Substitutions in a nanobody against a Nitrospiraceae cyclic nucleotide-binding domain

A loop lysine, with a glutamate beside it and hydrophobic side chains nearby, marked the site on the target, a cyclic nucleotide-binding domain-containing protein from Nitrospiraceae. All structures and binding effects described here were computed, and none were measured.

Target sequence: MLTTIEKVLLLQGVDIFLEAETEHLAKVATIAQEVRFAPGTIIFREGEPSDALYVTLEGMVSLRKDELEKAIVKERETFGLWALLDESPRLVTAVAMAETRALKIEREYLYDVLSSHFDIVRGILKCLVRMIRGSLEK

Starting nanobody: EVQLQESGGGLVQAGGSLRLSCAASGSSFSRLDFGWYRQAPGKQREVVAVISPDGKAYYVDSVKGRFTISRDNAKNTVYLQMNSLKPEDTAVYYCNVWSKYGFYGREWGKGTLVTVSS

The two are predicted to dock like this:
């Protein structure tokens, strides 16, 4: 079991949280639940309601669209965020490819934190801008 | 826009070793994630190892301790050192690439066949 302080230290290295004040990450750590997935576990399927984001602590998660792998998510990377932000169904299926530990942050609690802490929102926006810029520069 | 070419496959006896190479052409090699994948007859293509731009490596359990993924940014090349090979490692091996910041189209190589005889 990770302590709140240990969760904050792990979250500080995550790209969507790079702009966040440490005190505000403590609130995120309070709502984050440690979860484990055995290899082969389907964490969520595309088309399902999006209810949480995940921050990978250890292991690997394959993100698949129409059974085609689009990315592998690794340590200190997030998955399940984007569809959650616009309240759309899951865009991809997420499958653990190795023993995987993650922090699960449920939508309702995340939204409460975001509504109170713009520095976190700014971090998310910067990541979106980088994704758009990368698409334009391909 | 990144083109990939795998090499180094062949026939090897169980317990033996092979080193696979993946030569990449195109820009931005140092910023890309790379993965080695394999596809055995009748099975889906599956990841075996991943390496991040900073060189950190990740493995599936079936190859952990036996396979080592590495990258040489000066040569635009990713390697897979395969030791203690087993017949179940027999597959066509592929490399692939993606960007940290998106679900861009992934570049597949043409693959290299590895056959491990008992």
């Amino acid at each position: 079991m990770l302590t709140t302080i240990e969760k904050v230290l792990l979250l500080q290295g995550v790209d969507i949280f790079l702009e966040a004040e440490t005190e505000h990450l403590a609130k995120v750590a309070t709502i984050a639940q440690e979860v484990r997935f055995a290899p082969g576990t389907i964490i969520f399927r595309e088309g399902e309601p999006s209810d949480a984001l995940y921050v990978t602590l250890e292991g690997m998660v394959s993100l698949r669209k129409d059974e085609l792998e689009k990315a592998i998510v690794k340590e200190r990377e997030t998955f399940g965020l984007w569809a959650l932000l616009d309240e759309s169904p899951r865009l991809v299926t997420a499958v653990a490819m190795a023993e995987t530990r993650a922090l699960k942050i449920e939508r309702e609690y995340l939204y409460d934190v975001l509504s109170s802490h713009f520095d976190i929102v700014r971090g998310i926006l910067k990541c979106l801008v980088r994704m758009i810029r990368g698409s334009l520069e391909k | 826009e990144v083109q990939l070419q795998e090499s180094g496959g062949g026939l090897v006896q169980a317990g033996g070793s092979l080193r696979l190479s993946c030569a990449a052409s195109g820009s931005s090699f140092s910023r890309l994630d790379f993965g080695w994948y394999r596809q055995a007859p009748g099975k889906q293509r599956e990841v075996v190892a991943v390496i991040s731009p900073d060189g950190k490596a990740y493995y599936v359990d079936s190859v952990k301790g036996r396979f080592t993924i590495s990258r040489d940014n000066a040569k635009n090349t990713v390697y897979l050192q395969m030791n203690s090979l087993k017949p179940e490692d027999t597959a066509v091996y592929y490399c692939n690439v993606w960007s940290k910041y998106g679900f861009y189209g992934r570049e597949w190589g043409k693959g290299t066949l590895v056959t491990v005889s008992s």

Residues are numbered sequentially along each chain, without an antibody numbering scheme. Initially, the target's Lys74 formed a salt bridge with the binder's Asp33 in CDR1, the first of three binding loops. In CDR2, the binder's Lys56 paired with target Glu75, while its Val50 and Tyr58 lay against target Met60 and Lys74. Binder Val47, Val50 and Trp98 covered target Ile72, and Tyr101 in CDR3 reached the target helix at Arg130 and Met131. Each step altered the best design so far, called the template.

Step 1 changed the binder's Ser99 to Ala in CDR3. Predicted binding strength seemed level with the template's. Neither side chain held a steady target contact, so the hydroxyl appeared dispensable. Binder Lys100 gained a contact with target Glu77, but the template stayed.

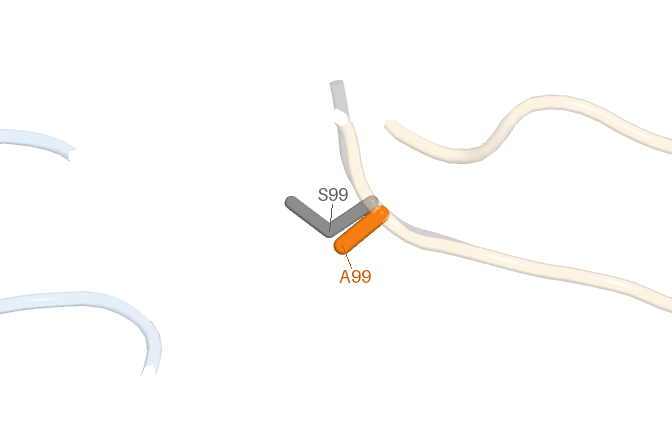
Ser99 to Ala, with no target residue close enough to draw; close-ups show old side chains gray, new ones orange and target residues blue. Here and below, any dashes link polar atoms that lie close in one sampled model; only those that persist from model to model count as bonds in the text.

Step 2 changed Tyr58 to Arg in CDR2. The variant's modelled affinity, compared with the template's, was far lower. Tyrosine had rested against target Met60, Lys74 and Glu75, whereas the variant could not be placed reliably. A flexible cation next to Lys74 was plausibly a poor replacement for an aromatic ring.

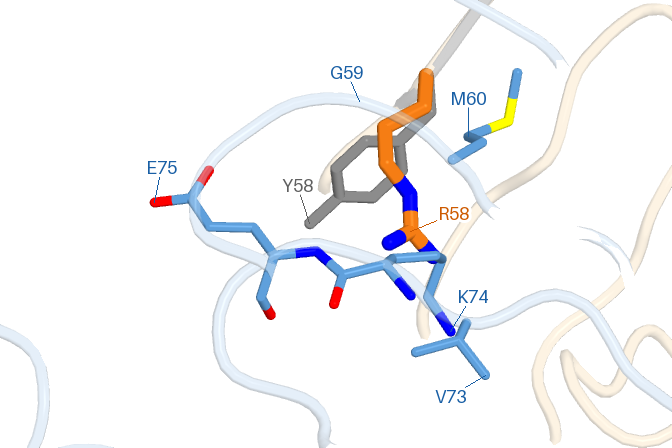
Tyr58 to Arg, overlaid on the earlier pose near target Met60, Lys74 and Glu75.

Step 3 combined Phe103 to Pro and Gly105 to Asp in CDR3, and predicted affinity increased relative to the template. Phenylalanine had only grazed target Lys70 and Ala71, while proline settled against Lys138. Asp105 found no steady partner, and binder Lys100 met target Glu77. Both substitutions restrict backbone freedom and may have steadied the loop, though neither was tested alone. This variant became the template.

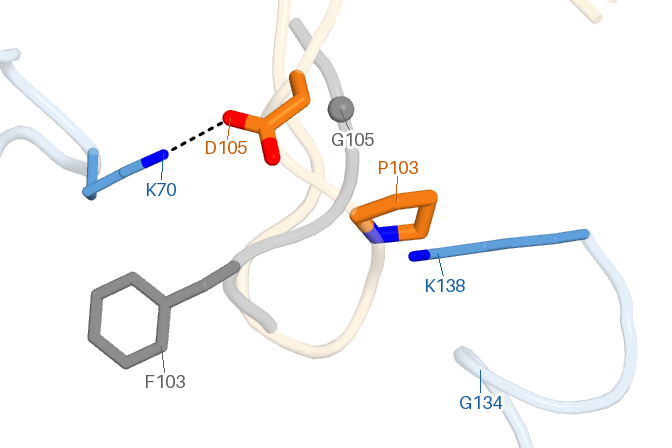
Phe103 to Pro and Gly105 to Asp, with target Lys70, Gly134 and Lys138.

Step 4 made Ser28 to Asn and Asp33 to Asn in CDR1. Computed binding strength seemed far lower than the template's, and no dependable binding arrangement emerged. Ser28 had no lasting contact, but Asp33 had paired with target Lys74. Asparagine keeps aspartate's shape without its charge, making loss of that salt bridge the likelier, though unisolated, cause.

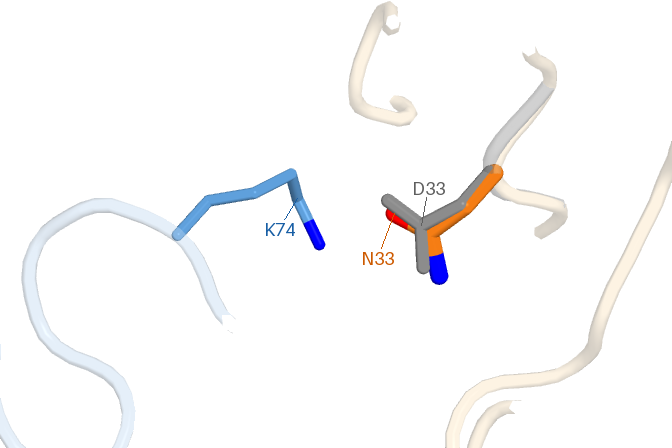
Asp33 to Asn, overlaid on the earlier pose beside target Lys74.

Step 5 changed Tyr104 to Val in CDR3. Its expected affinity, compared with the template's, was higher. The tyrosine had leaned on target Lys70, valine made no steady contact, and binder Tyr101 lost its packing against target Asp15 and Cys127. These losses did not explain the gain. Val104 was carried forward into the new template.

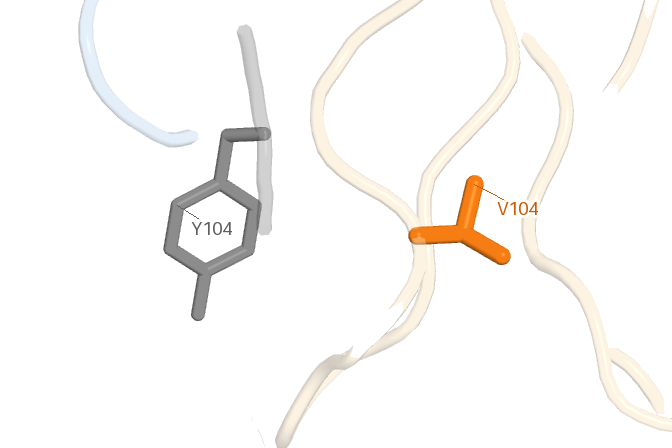
Tyr104 to Val, with no target residue close enough to draw.

Step 6 changed Tyr58 to Ser, and modelled affinity decreased relative to the template. Serine only brushed target Gly59, Met60, Lys74 and Glu75. Binder Val47 lost target Ile72, and binder Lys56 came near the like-charged target Arg76. New contacts from binder Val60 to target Met60 and from binder Arg106 to the backbone of target Glu69 apparently could not make up for the missing ring.

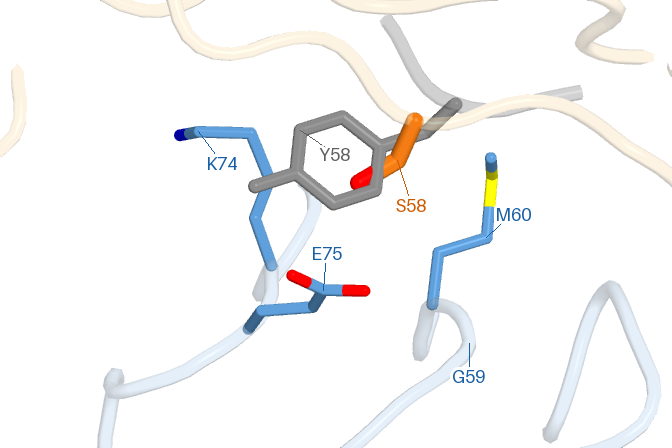
Tyr58 to Ser, with target Gly59, Met60, Lys74 and Glu75.

Step 7 combined Phe34 to Tyr in CDR1 with Ser99 to His, Pro103 to Phe and Arg106 to Gln in CDR3. Predicted binding strength seemed far below the template's. Position 34 remained without a partner, and His99 reached target Lys138. Phe103, however, exchanged proline's contacts with target Glu137 and Lys138 for a glancing one with Lys70, and Gln106 gave up arginine's salt bridge with target Glu69. Either loss could have contributed.

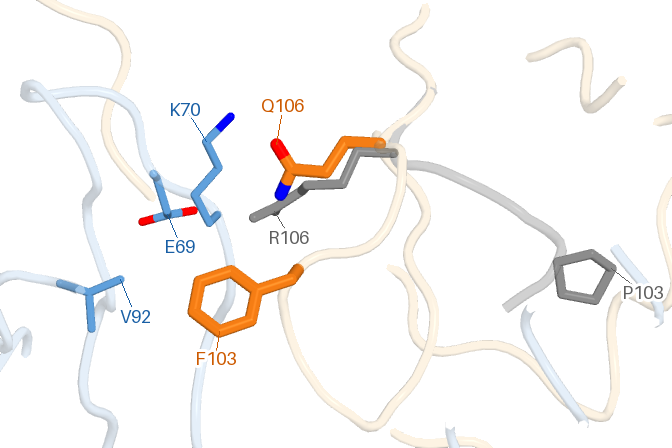
Pro103 to Phe and Arg106 to Gln, with target Glu69, Lys70 and Val92.

Step 8 changed Tyr58 to Trp. The variant's computed affinity, set against the template's, was much lower. Tryptophan met the same target residues, Met60, Lys74 and Glu75, but binder Val47 lost target Met97, and binder Pro103 and Asp105 lost their packing and salt bridge, respectively, with target Lys138. The larger ring may have shifted the whole nanobody, showing how a locally reasonable substitution can cost distant contacts.

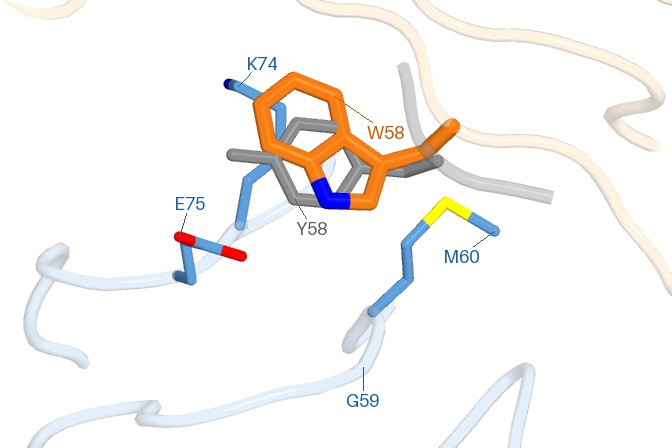
Tyr58 to Trp, with target Gly59, Met60, Lys74 and Glu75.

Step 9 made Tyr58 to Ser and Tyr59 to Gly in CDR2, with Tyr101 to His and Pro103 to Arg in CDR3. Predicted affinity fell relative to the template. Ser58 only skimmed the target, position 59 stayed marginal, and binder Val50 lost target Met60. His101 kept target Arg130 but lost Met131 and tyrosine's hydrogen bond to Asp15. Arg103 touched target Gly134 and formed a salt bridge with Glu137, and binder Arg106 bonded to the Glu69 backbone. Ser58 alone had caused a similar decline, so the other effects remained unclear.

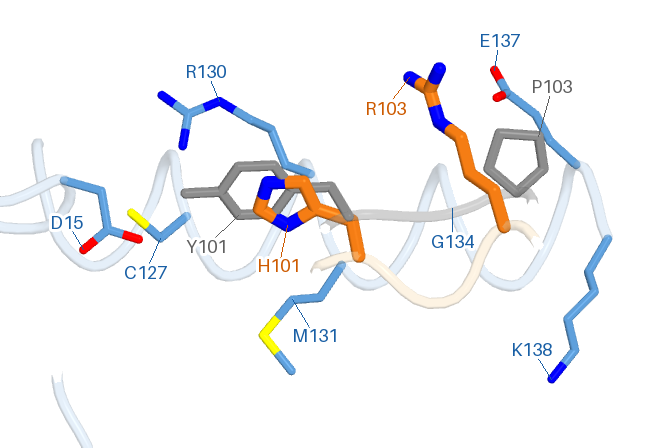
Tyr101 to His and Pro103 to Arg, with target Asp15, Arg130, Met131 and Glu137.

Step 10 combined Tyr58 to Trp, Tyr101 to Phe, Pro103 to Ser and Asp105 to Ser. Modelled binding strength seemed far lower than the template's. Trp58 added a hydrogen bond to target Glu75, but binder Val47 lost target Ile72. Phe101, lacking a hydroxyl, lost the bond to target Asp15. Ser103 moved to target Gly134, and Ser105 could not keep the salt bridge with Lys138. Trp58 by itself had already been enough for a large predicted loss.

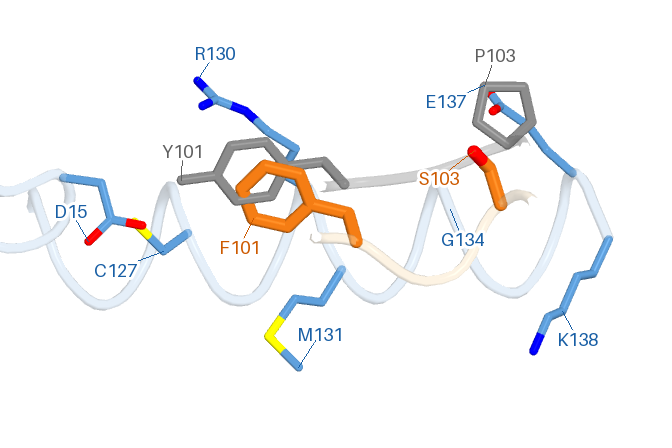
Tyr101 to Phe and Pro103 to Ser, with target Asp15, Arg130, Met131 and Gly134.

Step 11 tried Ser99 to Ala on the current template. Its expected affinity was about the same. Position 99 again had no steady partner, and although binder Tyr101 regained target Cys127, the template was retained.

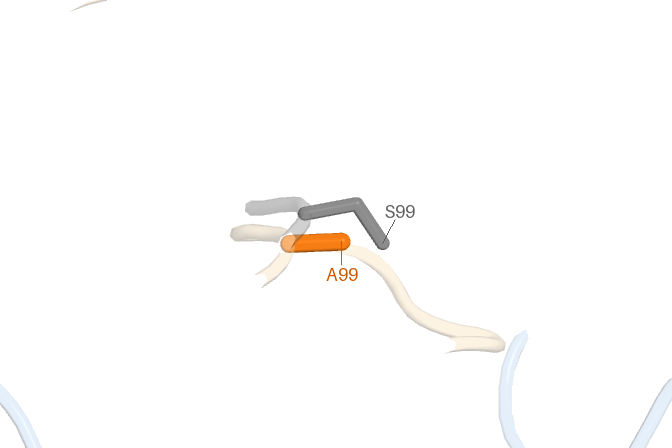
Ser99 to Ala, with no target residue near enough to show.

Step 12 made Ser52 to Arg and Tyr58 to Gln in CDR2, with Gly102 to Arg and Arg106 to Glu in CDR3. Computed affinity dropped sharply relative to the template, and the variant's placement was uncertain. Judging from the template, Arg52 put positive charge near target Lys74, Glu106 put negative charge near target Glu69, and Arg102 added bulk beside target Gly134. With the ring at 58 also gone, no single cause could be assigned.

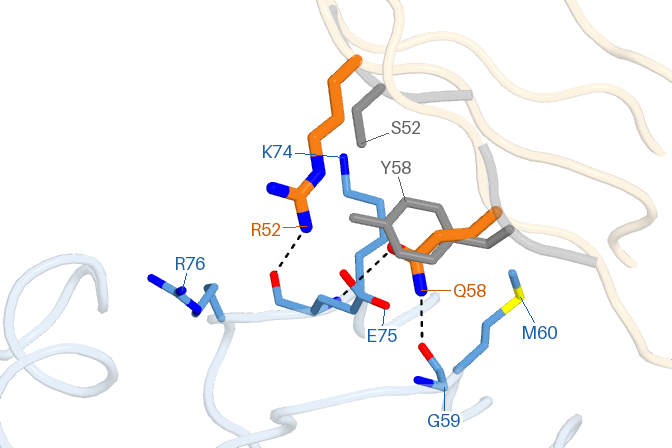
Tyr58 to Gln and Ser52 to Arg, with target Met60, Lys74, Glu75 and Arg76.

Step 13 changed Gly102 to Ala. Predicted binding strength seemed on a par with the template's. The added methyl turned a faint contact with target Gly134 into a closer one, suggesting room for a small side chain but little reward. The template kept glycine.

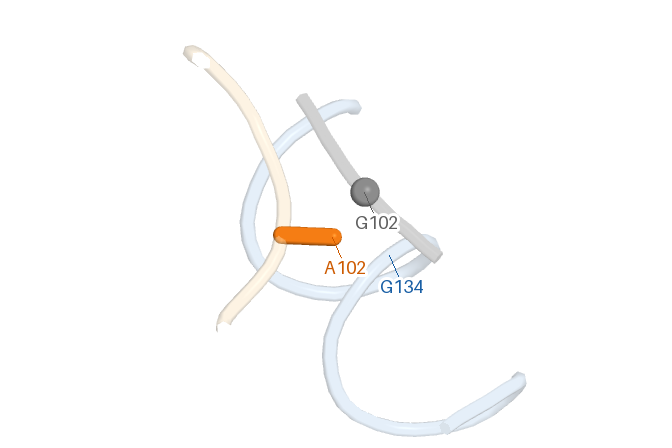
Gly102 to Ala, beside target Gly134.

Step 14 changed Arg106 to Tyr. Its modelled affinity, compared with the template's, was far lower. Arginine's salt bridge with target Glu69 disappeared, tyrosine found no steady partner, and binder Asp105 lost its bridge to target Lys138. This single substitution suggested that a positive charge at 106 helped anchor CDR3.

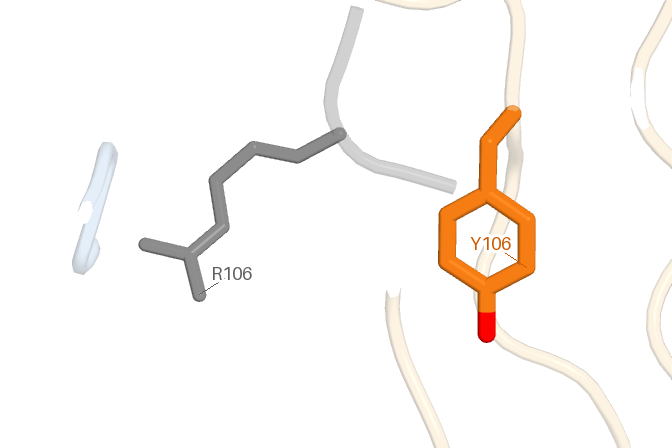
Arg106 to Tyr, with no target residue close enough to draw.

Step 15 combined Lys56 to Asn, Tyr101 to Lys, Gly102 to Asn and Arg106 to Trp. Predicted affinity decreased greatly relative to the template, and no trustworthy complex was obtained. The substitutions removed the binder's charged partners for target Glu75 and Glu69, and replaced the ring beside target Arg130 with a like charge. Asn102 also added bulk near target Gly134. Their separate costs were unknown.

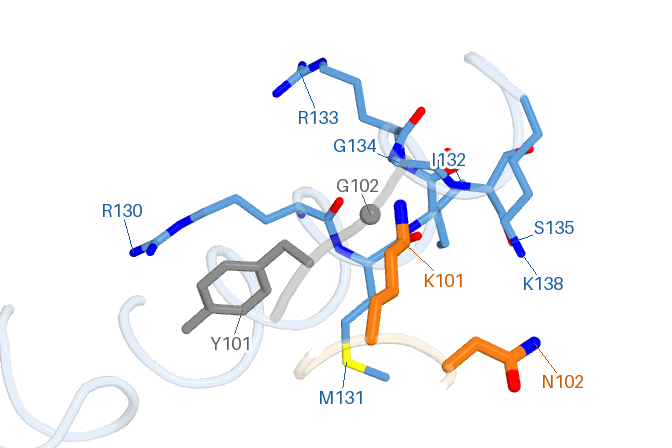
Tyr101 to Lys and Gly102 to Asn, overlaid on the earlier pose near target Arg130, Met131 and Gly134.

Step 16 made Ser28 to Asn, Gly102 to Ala, Val104 to Tyr and Asp105 to Glu. Computed binding strength seemed higher than the template's. Asn28 had no steady contact, and Ala102 lightly touched target Gly134 and Ser135. Tyr104 lay against target Lys70 and Ala71. Glu105, longer than aspartate by one carbon, traded the salt bridge with target Lys138 for a hydrogen bond to Ser135 and a backbone hydrogen bond with Lys138, nestling against both. Binder Pro103 shifted from target Lys138 to Met131, and binder Asp33 added packing with target Lys74, while binder Val50 lost target Met60.

No substitution could be credited alone. Removing Tyr104 had helped earlier, so its value may have depended on its neighbours. All four substitutions entered the template.

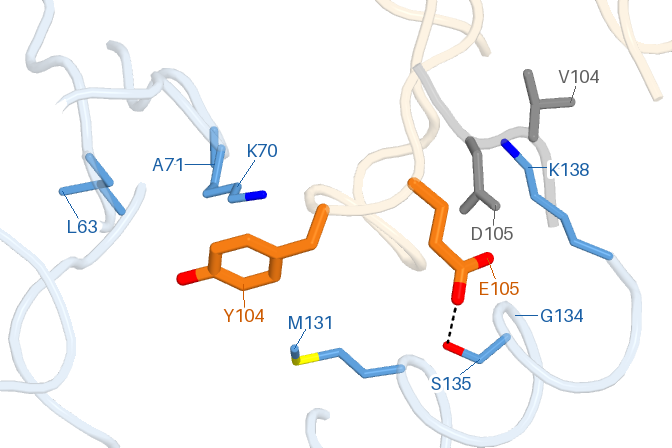
Asp105 to Glu and Val104 to Tyr, with target Lys70, Ala71, Ser135 and Lys138.

Step 17 combined Asp33 to Ile, Tyr58 to Ile, Tyr101 to Phe and Glu105 to Asp. The variant's expected affinity was far lower than the template's, and it bound differently in the model. Ile33 and Ile58 left the Lys74 region, the former meeting target Leu9 and the latter Ile5, Val8 and Leu9. Phe101 moved from target Arg130 to Arg76, and Asp105 had no steady partner. Removing both the charge and the ring beside Lys74 may have released the original site.

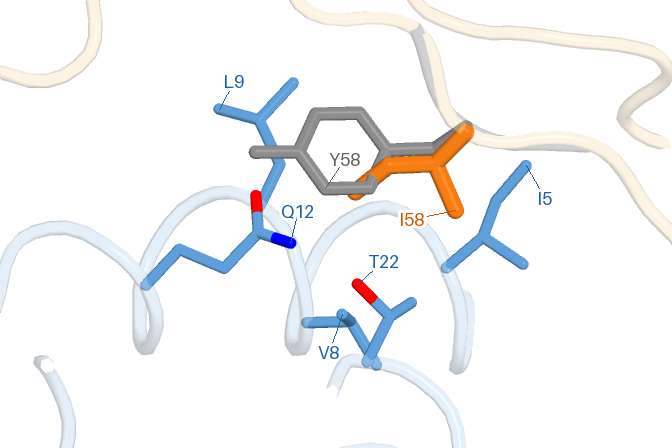
Tyr58 to Ile in the new pose, with target Ile5, Val8 and Leu9.

The best design overall came from step 16, with a confidently modelled interface and predicted binding far stronger than at the start. It differed from the starting nanobody by Ser28 to Asn, Gly102 to Ala, Phe103 to Pro and Gly105 to Glu, with Tyr104 restored.

Final nanobody: EVQLQESGGGLVQAGGSLRLSCAASGSNFSRLDFGWYRQAPGKQREVVAVISPDGKAYYVDSVKGRFTISRDNAKNTVYLQMNSLKPEDTAVYYCNVWSKYAPYEREWGKGTLVTVSS

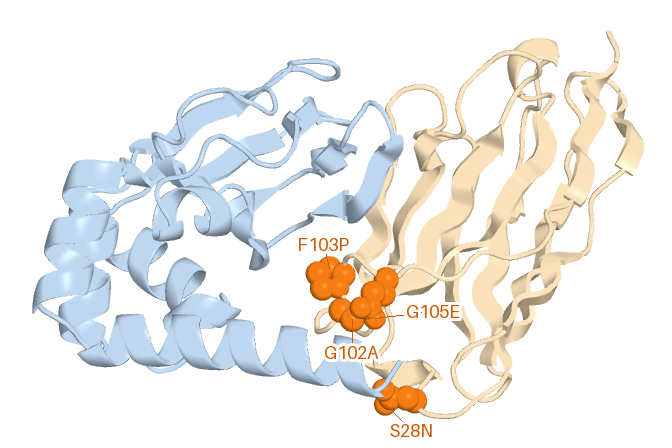
The final complex, with the target pale blue, the binder pale orange and side chains that differ from the start as orange spheres.

For this target, the predictions favored tyrosine at binder position 58, against target Met60, Lys74 and Glu75, and arginine at 106, facing target Glu69. Single substitutions supported both. Combined substitutions were consistent with keeping the binder's Asp33 for Lys74, Lys56 for Glu75 and Tyr101 for Arg130. The binder's Val47, Val50, Val60 and Trp98, covering target Met60, Ile72 and Met97, and its Tyr37, bonded to Glu69, were present throughout but never varied.

The predicted gains came with changes in CDR3, where the favored combination was a small residue at 102, proline at 103, tyrosine at 104 and glutamate at 105 reaching target Ser135 and Lys138. Position 99 accepted serine or alanine. The predictions argued against a smaller, bulkier or positively charged side chain at 58, against removing the charge at 106 or, less certainly, 33, and against placing like charges opposite the target's charged residues.